Reading a Minibinder Interface, One Candidate at a Time

The target is an LppP/LprE lipoprotein from Corynebacterium, and the sequence shown may be only one domain of it. Our binder is a 92-residue minibinder built from helices.

Target sequence: MATATTSTTKEDTDAQQEETSSPPAAKEENSTRPVPPNVLLDDEEPASKPEAAPESDTSCGSGDAQSAFSQGVSQVPLWGTIGWELFDSSGYDPCASLSWETLMIEGGSSSSPFHIMLFNHGEYLGTATAKPYGFAPTIERVSDSEIAVTYHWPREGEGSANRSGTTQAGFRWDEGAQKVIMSGDVPPTG

Starting binder sequence: NIKSLKVQAYYKWAKKDLEDILKIADSLDLSDEQKKFLKELANEYLEDLEKLYNANASDDVLEQFAYVADDLHHMAVNDKKAFDKFYEENKR

Here is the predicted structure of the unmutated complex.
Amino acid sequence: MATATTSTTKEDTDAQQEETSSPPAAKEENSTRPVPPNVLLDDEEPASKPEAAPESDTSCGSGDAQSAFSQGVSQVPLWGTIGWELFDSSGYDPCASLSWETLMIEGGSSSSPFHIMLFNHGEYLGTATAKPYGFAPTIERVSDSEIAVTYHWPREGEGSANRSGTTQAGFRWDEGAQKVIMSGDVPPTG
Amino acid sequence: NIKSLKVQAYYKWAKKDLEDILKIADSLDLSDEQKKFLKELANEYLEDLEKLYNANASDDVLEQFAYVADDLHHMAVNDKKAFDKFYEENKR
């Protein structure tokens, strides 16, 4: 079943009542705000300590990223009456002690709320934080069981494209406790 | 080439924002000159978006594009002071 409904939207029925948000930058000139480089986080993987002994290190969940999202998303509380869509599945790894997928609200924009689904060997664990936060977070794998999350937010006087505020959080699967341990902070809700 | 979910999402968001701007521009509390500028800019951005998307621009590029469009939408709809300043700085 393949649903690329690539809505070949050549229809004139552009409903036009949809709210969207998105940036342009085709020519990169005429952009009104200078924009920092897109590179924000190091992806260097730290050395791991005696990380959880492999809890059967070949124990992988079955299914792919899309199926993991589909099976878990019903457990993610709605944002008001609005549901969630899969935004980024590149962090999903059914063989990892901790992996992730990022969600966006349906019909949202780049500044709209995002959630992070967390998985242990493909089993959905819940969202990284109780509340969703605006702006797509930058997520880097630290080890098989740990990820580093950088939240982004605009400082006073900044827009979305030149936002410079950051807040660091870490999420680590603790095999002994059978739960995710958070370090760091969540961003201001501001 | 095959586009990631992220690239597809940023494209959809950018497109929806820019199209929404075009839908509501005439109803905004802006001068006729500002409305014209806004519509022309939104159309230019839509053209650029299609070119970037069809050229398989990276997710970093599309991400930044999505944020720039979001800023334009937000200024036009919610922050007239910011839009007035933006307009004066960019109207040529």

Look first at the site on the target. Part of it is strand: Glu85, Leu86, Phe87 and Asp88 in a row, with Met104 and Phe114 nearby. The rest is loop: Thr20 and Ser21, Ser89, Gly107 to Ser111, Phe135 and Ala136, and Gly159 to Ala161 with Arg163. So it offers a greasy, aromatic patch beside a polar rim rich in serine and glycine.

The starting binder meets this site with two helices. Helix 1 lays Leu5, Lys6, Ala9, Tyr10 and Trp13 along the strand side. Helix 3 brings Glu63, Tyr67, Asp70 and Asp71 to the loops. Every structure and every outcome here is computed, by predicting the complex and judging its interface; nothing has been measured. Each candidate is compared with the working design, meaning the best one so far.

Q: Our first candidate carries two mutations, Leu52 to Val in helix 2 and Asp59 to Glu in helix 3. Neither old residue has a steady contact with the target. Is this variant predicted to strengthen or weaken binding?

A: Predicted to strengthen it, by a plain margin, so both mutations go into the working design. The new Val52 and Glu59 don't touch the target steadily either, though the pose shifts a little. The contacts don't explain the gain, and we can't say which mutation matters.

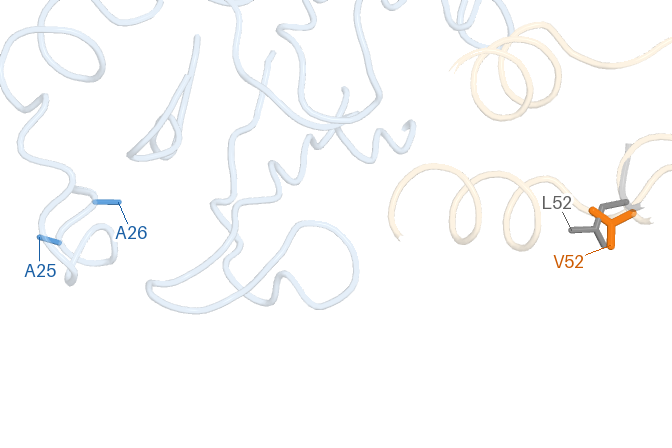
Leu52 to Val on the binder, old side chain in gray and new one in orange, with target residues Ala25 and Ala26 in blue. Dashes in these pictures mark polar contacts in a single prediction; only those that persist from model to model count as bonds in the text.

Q: Now take Asp70 to Phe in helix 3 with Ala82 to Glu in helix 4. Asp70 hydrogen-bonds to the target's Ser111 and Ser160, while Ala82 touches nothing there. Is the pair predicted to bind the target less well than the working design?

A: No, about as well, so the working design stays as it is. Phe70 gives up both hydrogen bonds and rests against Ser111. The binder's Tyr67 drops its hydrogen bond to Arg163 and makes one to the backbone of Ser110. Perhaps the new ring contact and Tyr67's new bond offset what is lost.

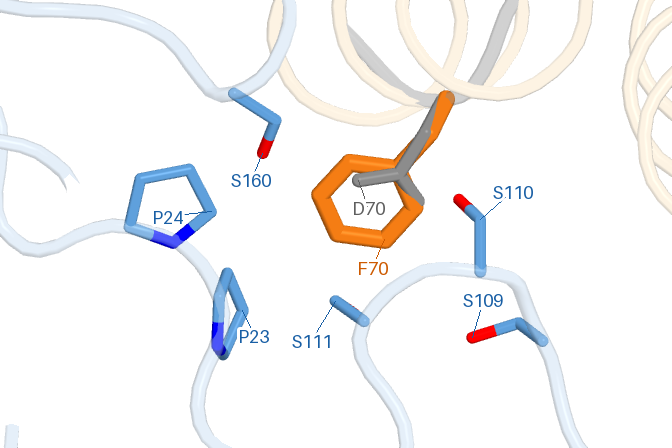
Asp70 to Phe on the binder, with the target's Ser109, Ser110, Ser111 and Ser160 among the residues drawn.

Q: Next, two neighbors in helix 1: Leu5 to Tyr and Lys6 to Arg. Leu5 sits against the target's Leu86 and Phe87. Lys6 lies along Phe87 and Asp88, forms a salt bridge with Asp88, and pairs backbone to backbone with Phe87. Would you be able to tell me whether this damages the predicted interface?

A: Yes, binding likely suffers, and by a large margin. Arg6 keeps every one of Lys6's contacts. Tyr5 stays on Leu86 but leaves Phe87 for Ser89 and a hydrogen bond to Gln66, and the binder's Lys16 loses its hydrogen bond to the backbone of Gly107. Tyrosine may simply be too bulky and polar for leucine's place, though the pair was tested together.

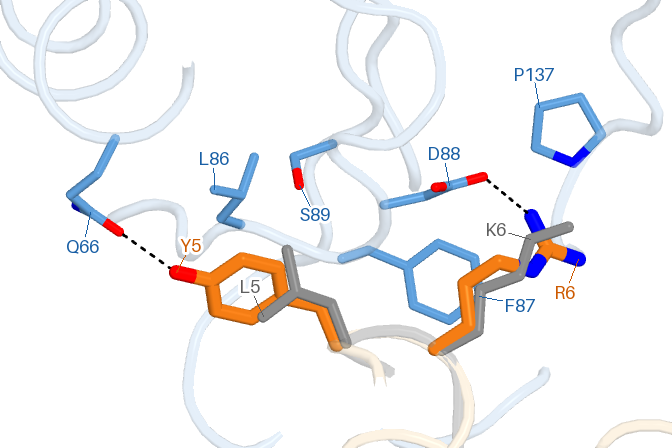
Leu5 to Tyr and Lys6 to Arg on the binder, with target residues including Gln66, Leu86, Phe87 and Asp88.

Q: Stay at position 5, now with Leu5 to Arg, and add Asp71 to Glu in helix 3. Leu5 covers Leu86 and Phe87. Asp71 rests on Gly159 and Ser160, with hydrogen bonds to Ser160 and to the backbone of Ser160 and Ala161. Is this a neutral change as far as predicted binding goes?

A: No, it's detrimental, and strongly so. Arg5 still lies on Leu86 and Phe87, but Glu71 keeps only Gly159 and the bond to the backbone of Ala161. Tyr67 and Asp70 pick up new hydrogen bonds, to the backbone of Ala136 and to Ser109, while Tyr67 loses its bond to Arg163. A likely factor is the charge now placed on a greasy patch, but the longer acid at 71 could share the blame.

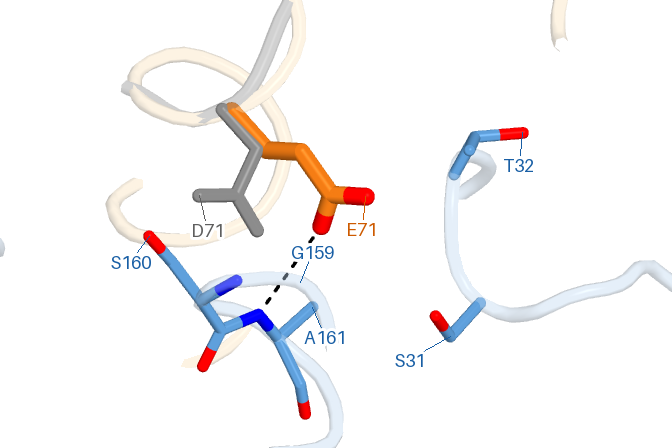
Asp71 to Glu on the binder, with Gly159, Ser160 and Ala161 among the target residues drawn.

Q: Here is Leu5 to Tyr again, this time with Lys6 to Glu. The old residues are the same: leucine on Leu86 and Phe87, lysine bridged to Asp88. Where is this candidate predicted to land relative to the working design?

A: Far below it. The model no longer settles on a trustworthy arrangement, so there are no new contacts to read. Glu6 would put a negative charge where Lys6 met the negative Asp88, and repulsion is a reasonable suspect, alongside the tyrosine.

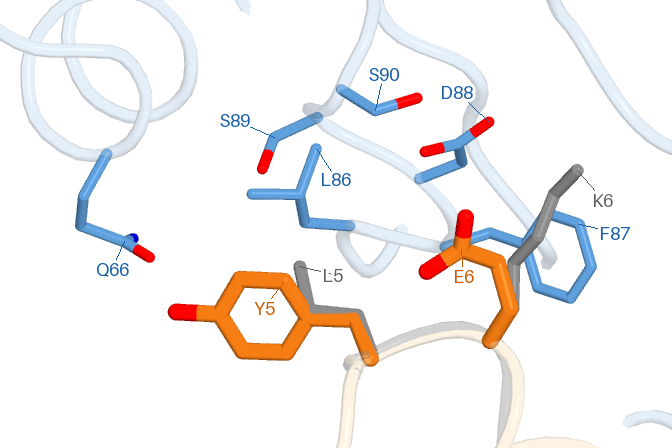
Leu5 to Tyr and Lys6 to Glu on the binder, with the target's Leu86, Phe87 and Asp88 among the residues drawn.

Q: Consider Ala9 to Pro in helix 1 with Tyr67 to Ile in helix 3. Ala9 nestles against Phe87 and Met104. Tyr67 spreads over Ser110, Phe135, Ser160, Ala161 and Arg163, and hydrogen-bonds to Arg163. Does the binder bind the target better with these, by prediction?

A: No, much worse. Again the predicted complex is too uncertain to give contacts. Proline tends to disrupt a helix, and isoleucine has neither a ring nor a hydroxyl, so either mutation could be responsible.

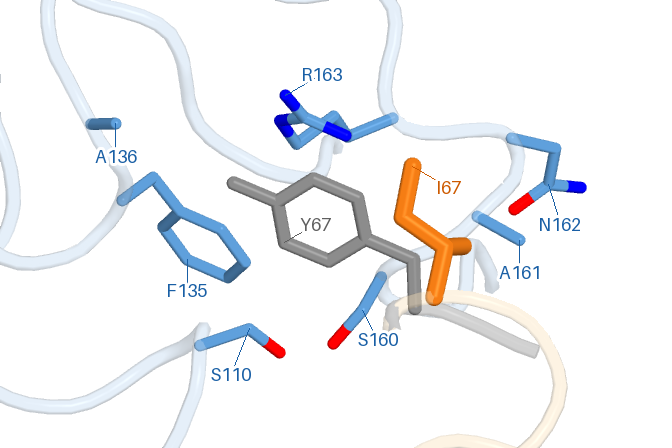
Tyr67 to Ile on the binder, with target residues including Ser110, Phe135, Ser160, Ala161 and Arg163.

Q: Two charged residues change next: Lys6 to Leu and Glu63 to Met. Lys6 bridges to Asp88 and lies along Phe87; Glu63, in helix 3, forms a salt bridge with Arg163. Is this variant predicted to strengthen or weaken binding?

A: Predicted to weaken it, severely, with no reliable placement of the binder. Both new side chains are uncharged, so neither salt bridge can form. The pair alone doesn't tell us which loss counts.

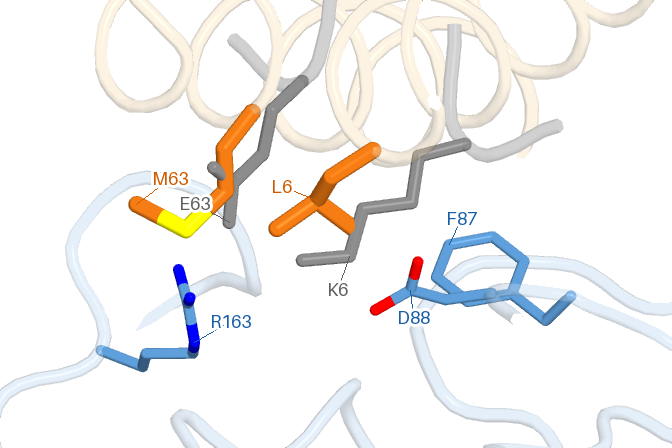
Lys6 to Leu and Glu63 to Met on the binder, with Phe87, Asp88 and Arg163 of the target.

Q: Compare a gentler pair, Leu5 to Met and Glu63 to Gln. Leu5 touches Leu86 and Phe87, and Glu63 holds its salt bridge to Arg163. Is this candidate predicted to bind less well than the working design?

A: No, about as well, so nothing is carried forward. Met5 keeps both of leucine's contacts. Gln63 has only a faint touch on Arg163, and Lys6 loses its backbone pairing with Phe87. Methionine is greasy and close to leucine in size, which probably explains why position 5 accepts it. The salt bridge at 63 looks dispensable here.

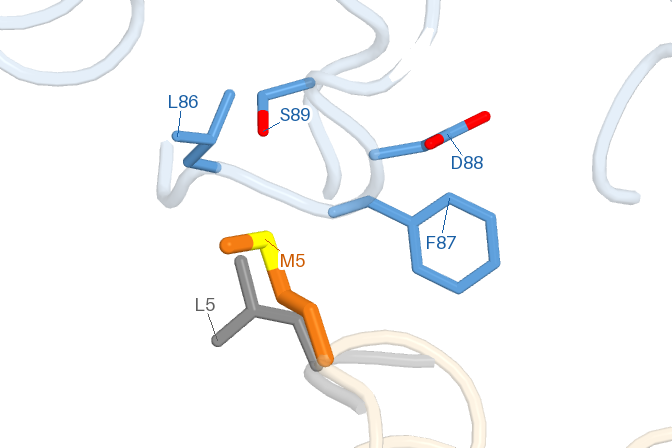
Leu5 to Met on the binder, with the target's Leu86, Phe87, Asp88 and Ser89.

Q: Back in helix 3, we have Gln64 to Asn and Asp71 to Gly. Gln64 only grazes Ala161. Asp71 sits on Gly159 and Ser160 and hydrogen-bonds to Ser160 and to the backbone of Ser160 and Ala161. Can you tell whether this damages the predicted interface?

A: Yes, binding likely suffers badly, and no dependable pose emerges. Glycine has no side chain with which to replace aspartate's hydrogen bonds, which makes it the likelier culprit, though the two mutations were not separated.

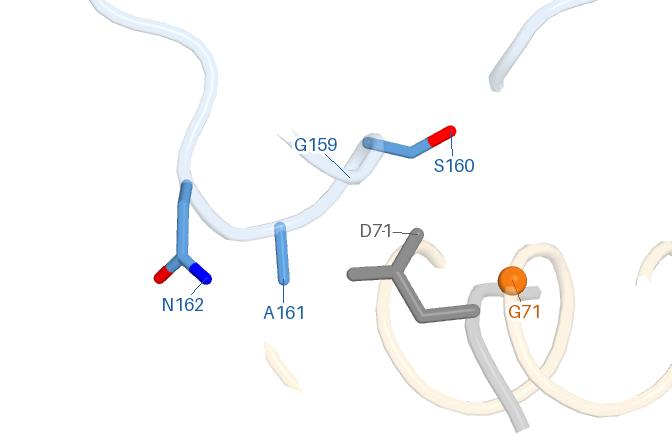
Asp71 to Gly on the binder, with Gly159, Ser160, Ala161 and Asn162 of the target.

Q: What about Tyr67 to Lys with Asp71 to Asn? Tyr67 covers Ser110, Phe135, Ser160, Ala161 and Arg163, with a hydrogen bond to Arg163; Asp71 makes the bonds we have just listed. Is the change neutral for predicted binding?

A: No, it's detrimental by a wide margin. The binder takes up a different pose. Lys67 touches only Ala161, and Asn71 makes slight contact with Thr32, Ala161 and Asn162. Lysine brings a positive charge to where tyrosine met the positive Arg163, so a clash of charges may contribute.

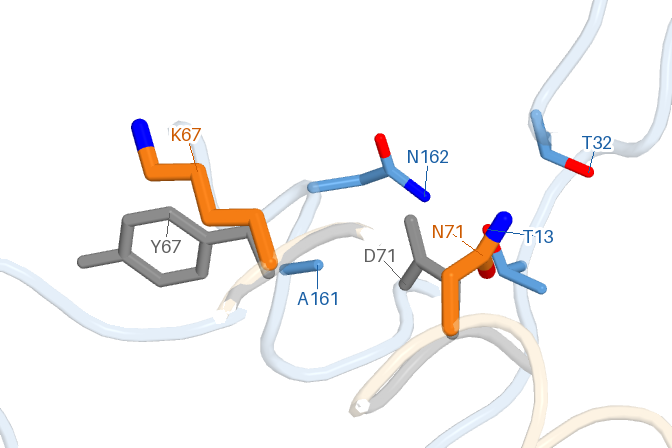
Tyr67 to Lys and Asp71 to Asn on the binder, with Thr13, Thr32, Ala161 and Asn162 of the target.

Q: In helix 1, try Tyr10 to Ala and Lys12 to Pro. Tyr10 lies on Phe87, and Lys12 forms a salt bridge with Glu85. Where should this candidate land relative to the working design, by prediction?

A: Well below it, with no settled pose. Alanine removes the ring that met Phe87, while proline removes a charge and is likely to disturb the helix. Any of these could be the cause.

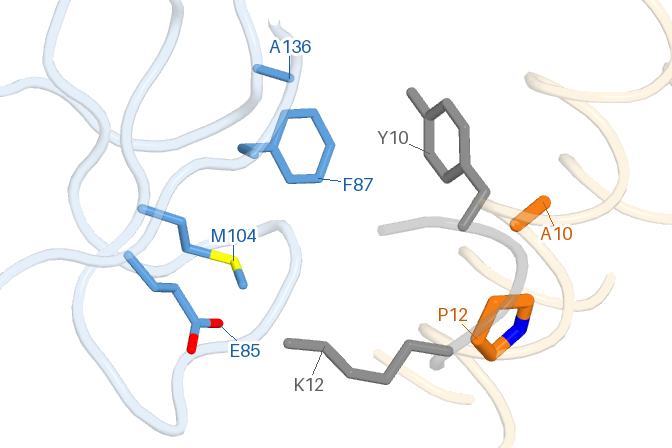
Tyr10 to Ala and Lys12 to Pro on the binder, with the target's Glu85, Phe87, Met104 and Ala136.

Q: Now Leu5 to Thr is paired with Asp71 to Glu. Leucine covers Leu86 and Phe87; aspartate holds Ser160 and the backbone of Ser160 and Ala161. Does the binder bind better with this pair, by prediction?

A: No, far worse, and the model can't place the binder with confidence. Threonine is smaller and more polar than leucine, so it probably covers the greasy patch poorly. Glu71 remains a second suspect.

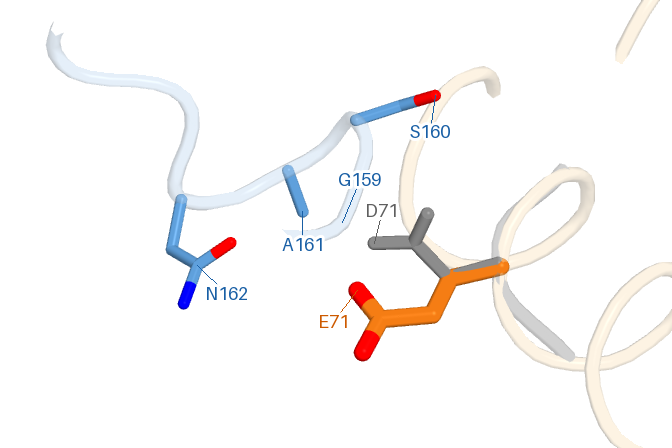
Asp71 to Glu on the binder, with Gly159, Ser160, Ala161 and Asn162 of the target.

Q: Ala9 to Leu comes with Asp71 to Lys. Ala9 fits against Phe87 and Met104, and Asp71 keeps its usual hydrogen bonds at Ser160 and Ala161. Is this variant predicted to strengthen or weaken binding?

A: Predicted to weaken it greatly, again without a clear pose. Lysine reverses the charge at 71, and leucine is much bulkier than alanine at 9. Both are plausible problems, and the test doesn't divide them.

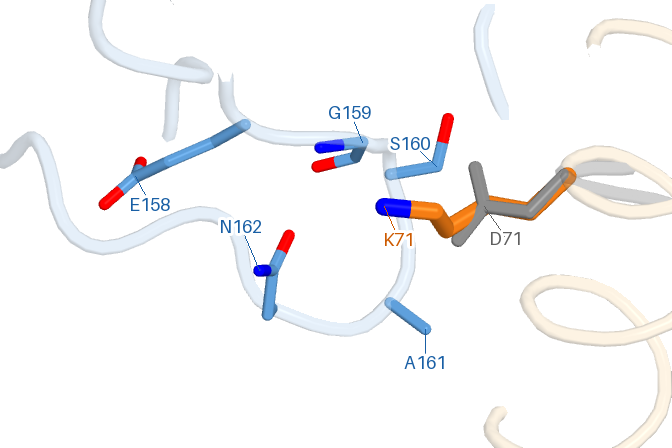
Asp71 to Lys on the binder, with target residues including Gly159, Ser160 and Ala161.

Q: Consider Tyr10 to Val with Asp71 to Glu. Tyr10 rests on Phe87, and Asp71 grips the Ser160 and Ala161 loop. Is the candidate predicted to bind less well than the working design?

A: Yes, much less well, and no arrangement can be trusted. Valine has no aromatic ring to set against Phe87, which may matter, but glutamate at 71 is changed at the same time.

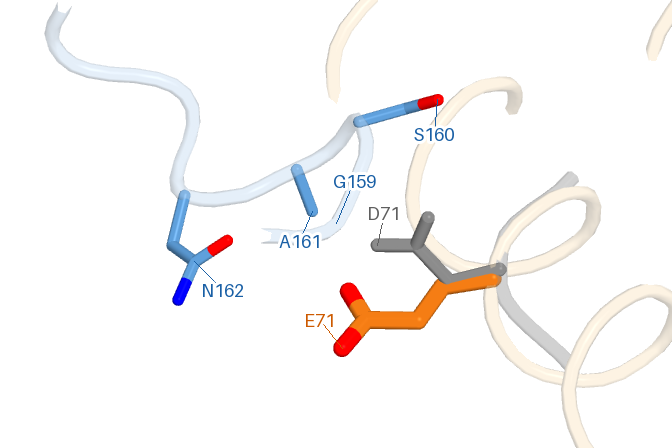
Asp71 to Glu on the binder, beside the target's Gly159, Ser160, Ala161 and Asn162.

Q: Turn to Trp13 to Phe in helix 1, with Asn43 to Ser in helix 2. Trp13 reaches Phe87, Met104, Gly108, Ser109, Ser110 and Phe114, and hydrogen-bonds to the backbone of Gly108. Asn43 has no steady contact. Would you say this damages the predicted interface?

A: No, it likely benefits binding, and by a large margin, so both mutations join the working design. Phe13 gives up Phe87 and the hydrogen bond but keeps the other five contacts. Ser43 still touches nothing. Lys6 loses its backbone pairing with Phe87, while Asp70 now rests on Ser160 and adds hydrogen bonds to Ser110 and to the backbone of Ser111. Perhaps the smaller ring lets the binder settle closer to those serines, though the two mutations were not tested apart.

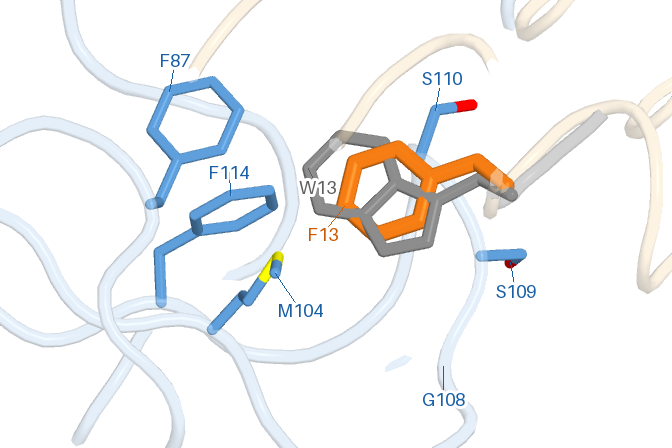
Trp13 to Phe on the binder, with Phe87, Met104, Gly108, Ser109, Ser110 and Phe114 of the target.

Q: Finally, two loop mutations, Asp79 to Asn and Arg92 to Ser. Neither old residue has a steady contact with the target. Is this a neutral change as far as predicted binding goes?

A: Yes, roughly neutral, and the working design keeps Asp79 and Arg92. The new residues don't reach the target steadily either. The pose shifts and Tyr67 loses its contact with Phe135, with little predicted effect overall.

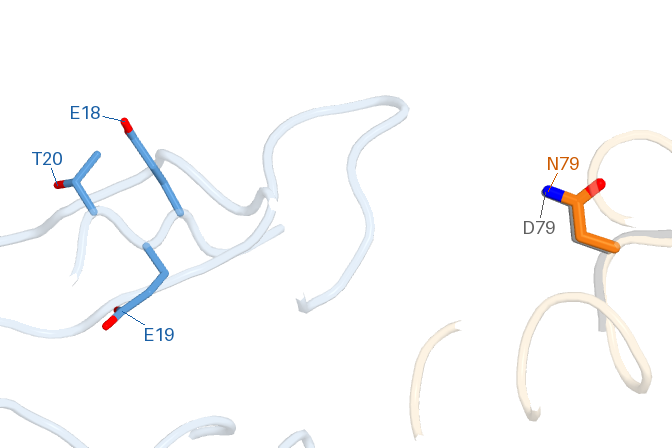
Asp79 to Asn on the binder, with Glu18, Glu19 and Thr20 of the target.

The best design overall is therefore the starting binder with Leu52 to Val, Asp59 to Glu, Trp13 to Phe and Asn43 to Ser. It is predicted to be far better than the start, with a confidently modelled interface.

Final binder sequence: NIKSLKVQAYYKFAKKDLEDILKIADSLDLSDEQKKFLKELASEYLEDLEKVYNANASEDVLEQFAYVADDLHHMAVNDKKAFDKFYEENKR

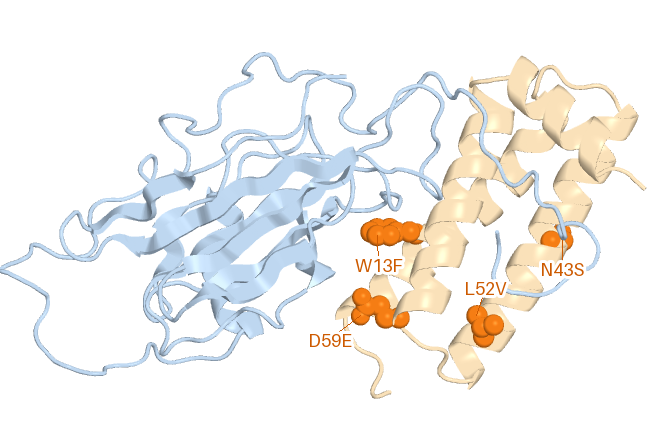
The whole final complex, target in pale blue and binder in pale orange, with the side chains that differ from the start shown as orange spheres.

So what does this target want from a binder? On helix 1, the predictions favor a greasy, unbranched or leucine-like side chain at position 5, facing Leu86: methionine holds up, while the pairs carrying tyrosine, arginine or threonine all fall. Position 6 favors a positive charge opposite Asp88; arginine keeps those contacts, although its pair fails. Small Ala9 and aromatic Tyr10 are best left alone near Phe87, and phenylalanine suits position 13 among Met104, Phe114 and the glycine-serine loop.

On helix 3, Tyr67 and Asp71 look most worth keeping. Every pair that changes either one is predicted to do far worse, even when Asp71 becomes glutamate, but none isolates the position. Asp70 is more forgiving, since phenylalanine is tolerated there, and the charge at Glu63 seems optional.

What to avoid, then, is proline within helix 1, a negative charge facing Asp88, and polar or charged replacements on the Leu86 patch. These cautions come from paired mutations, so hold them as leanings. Remember too that residues far from the target can accompany a predicted gain that contacts alone don't explain.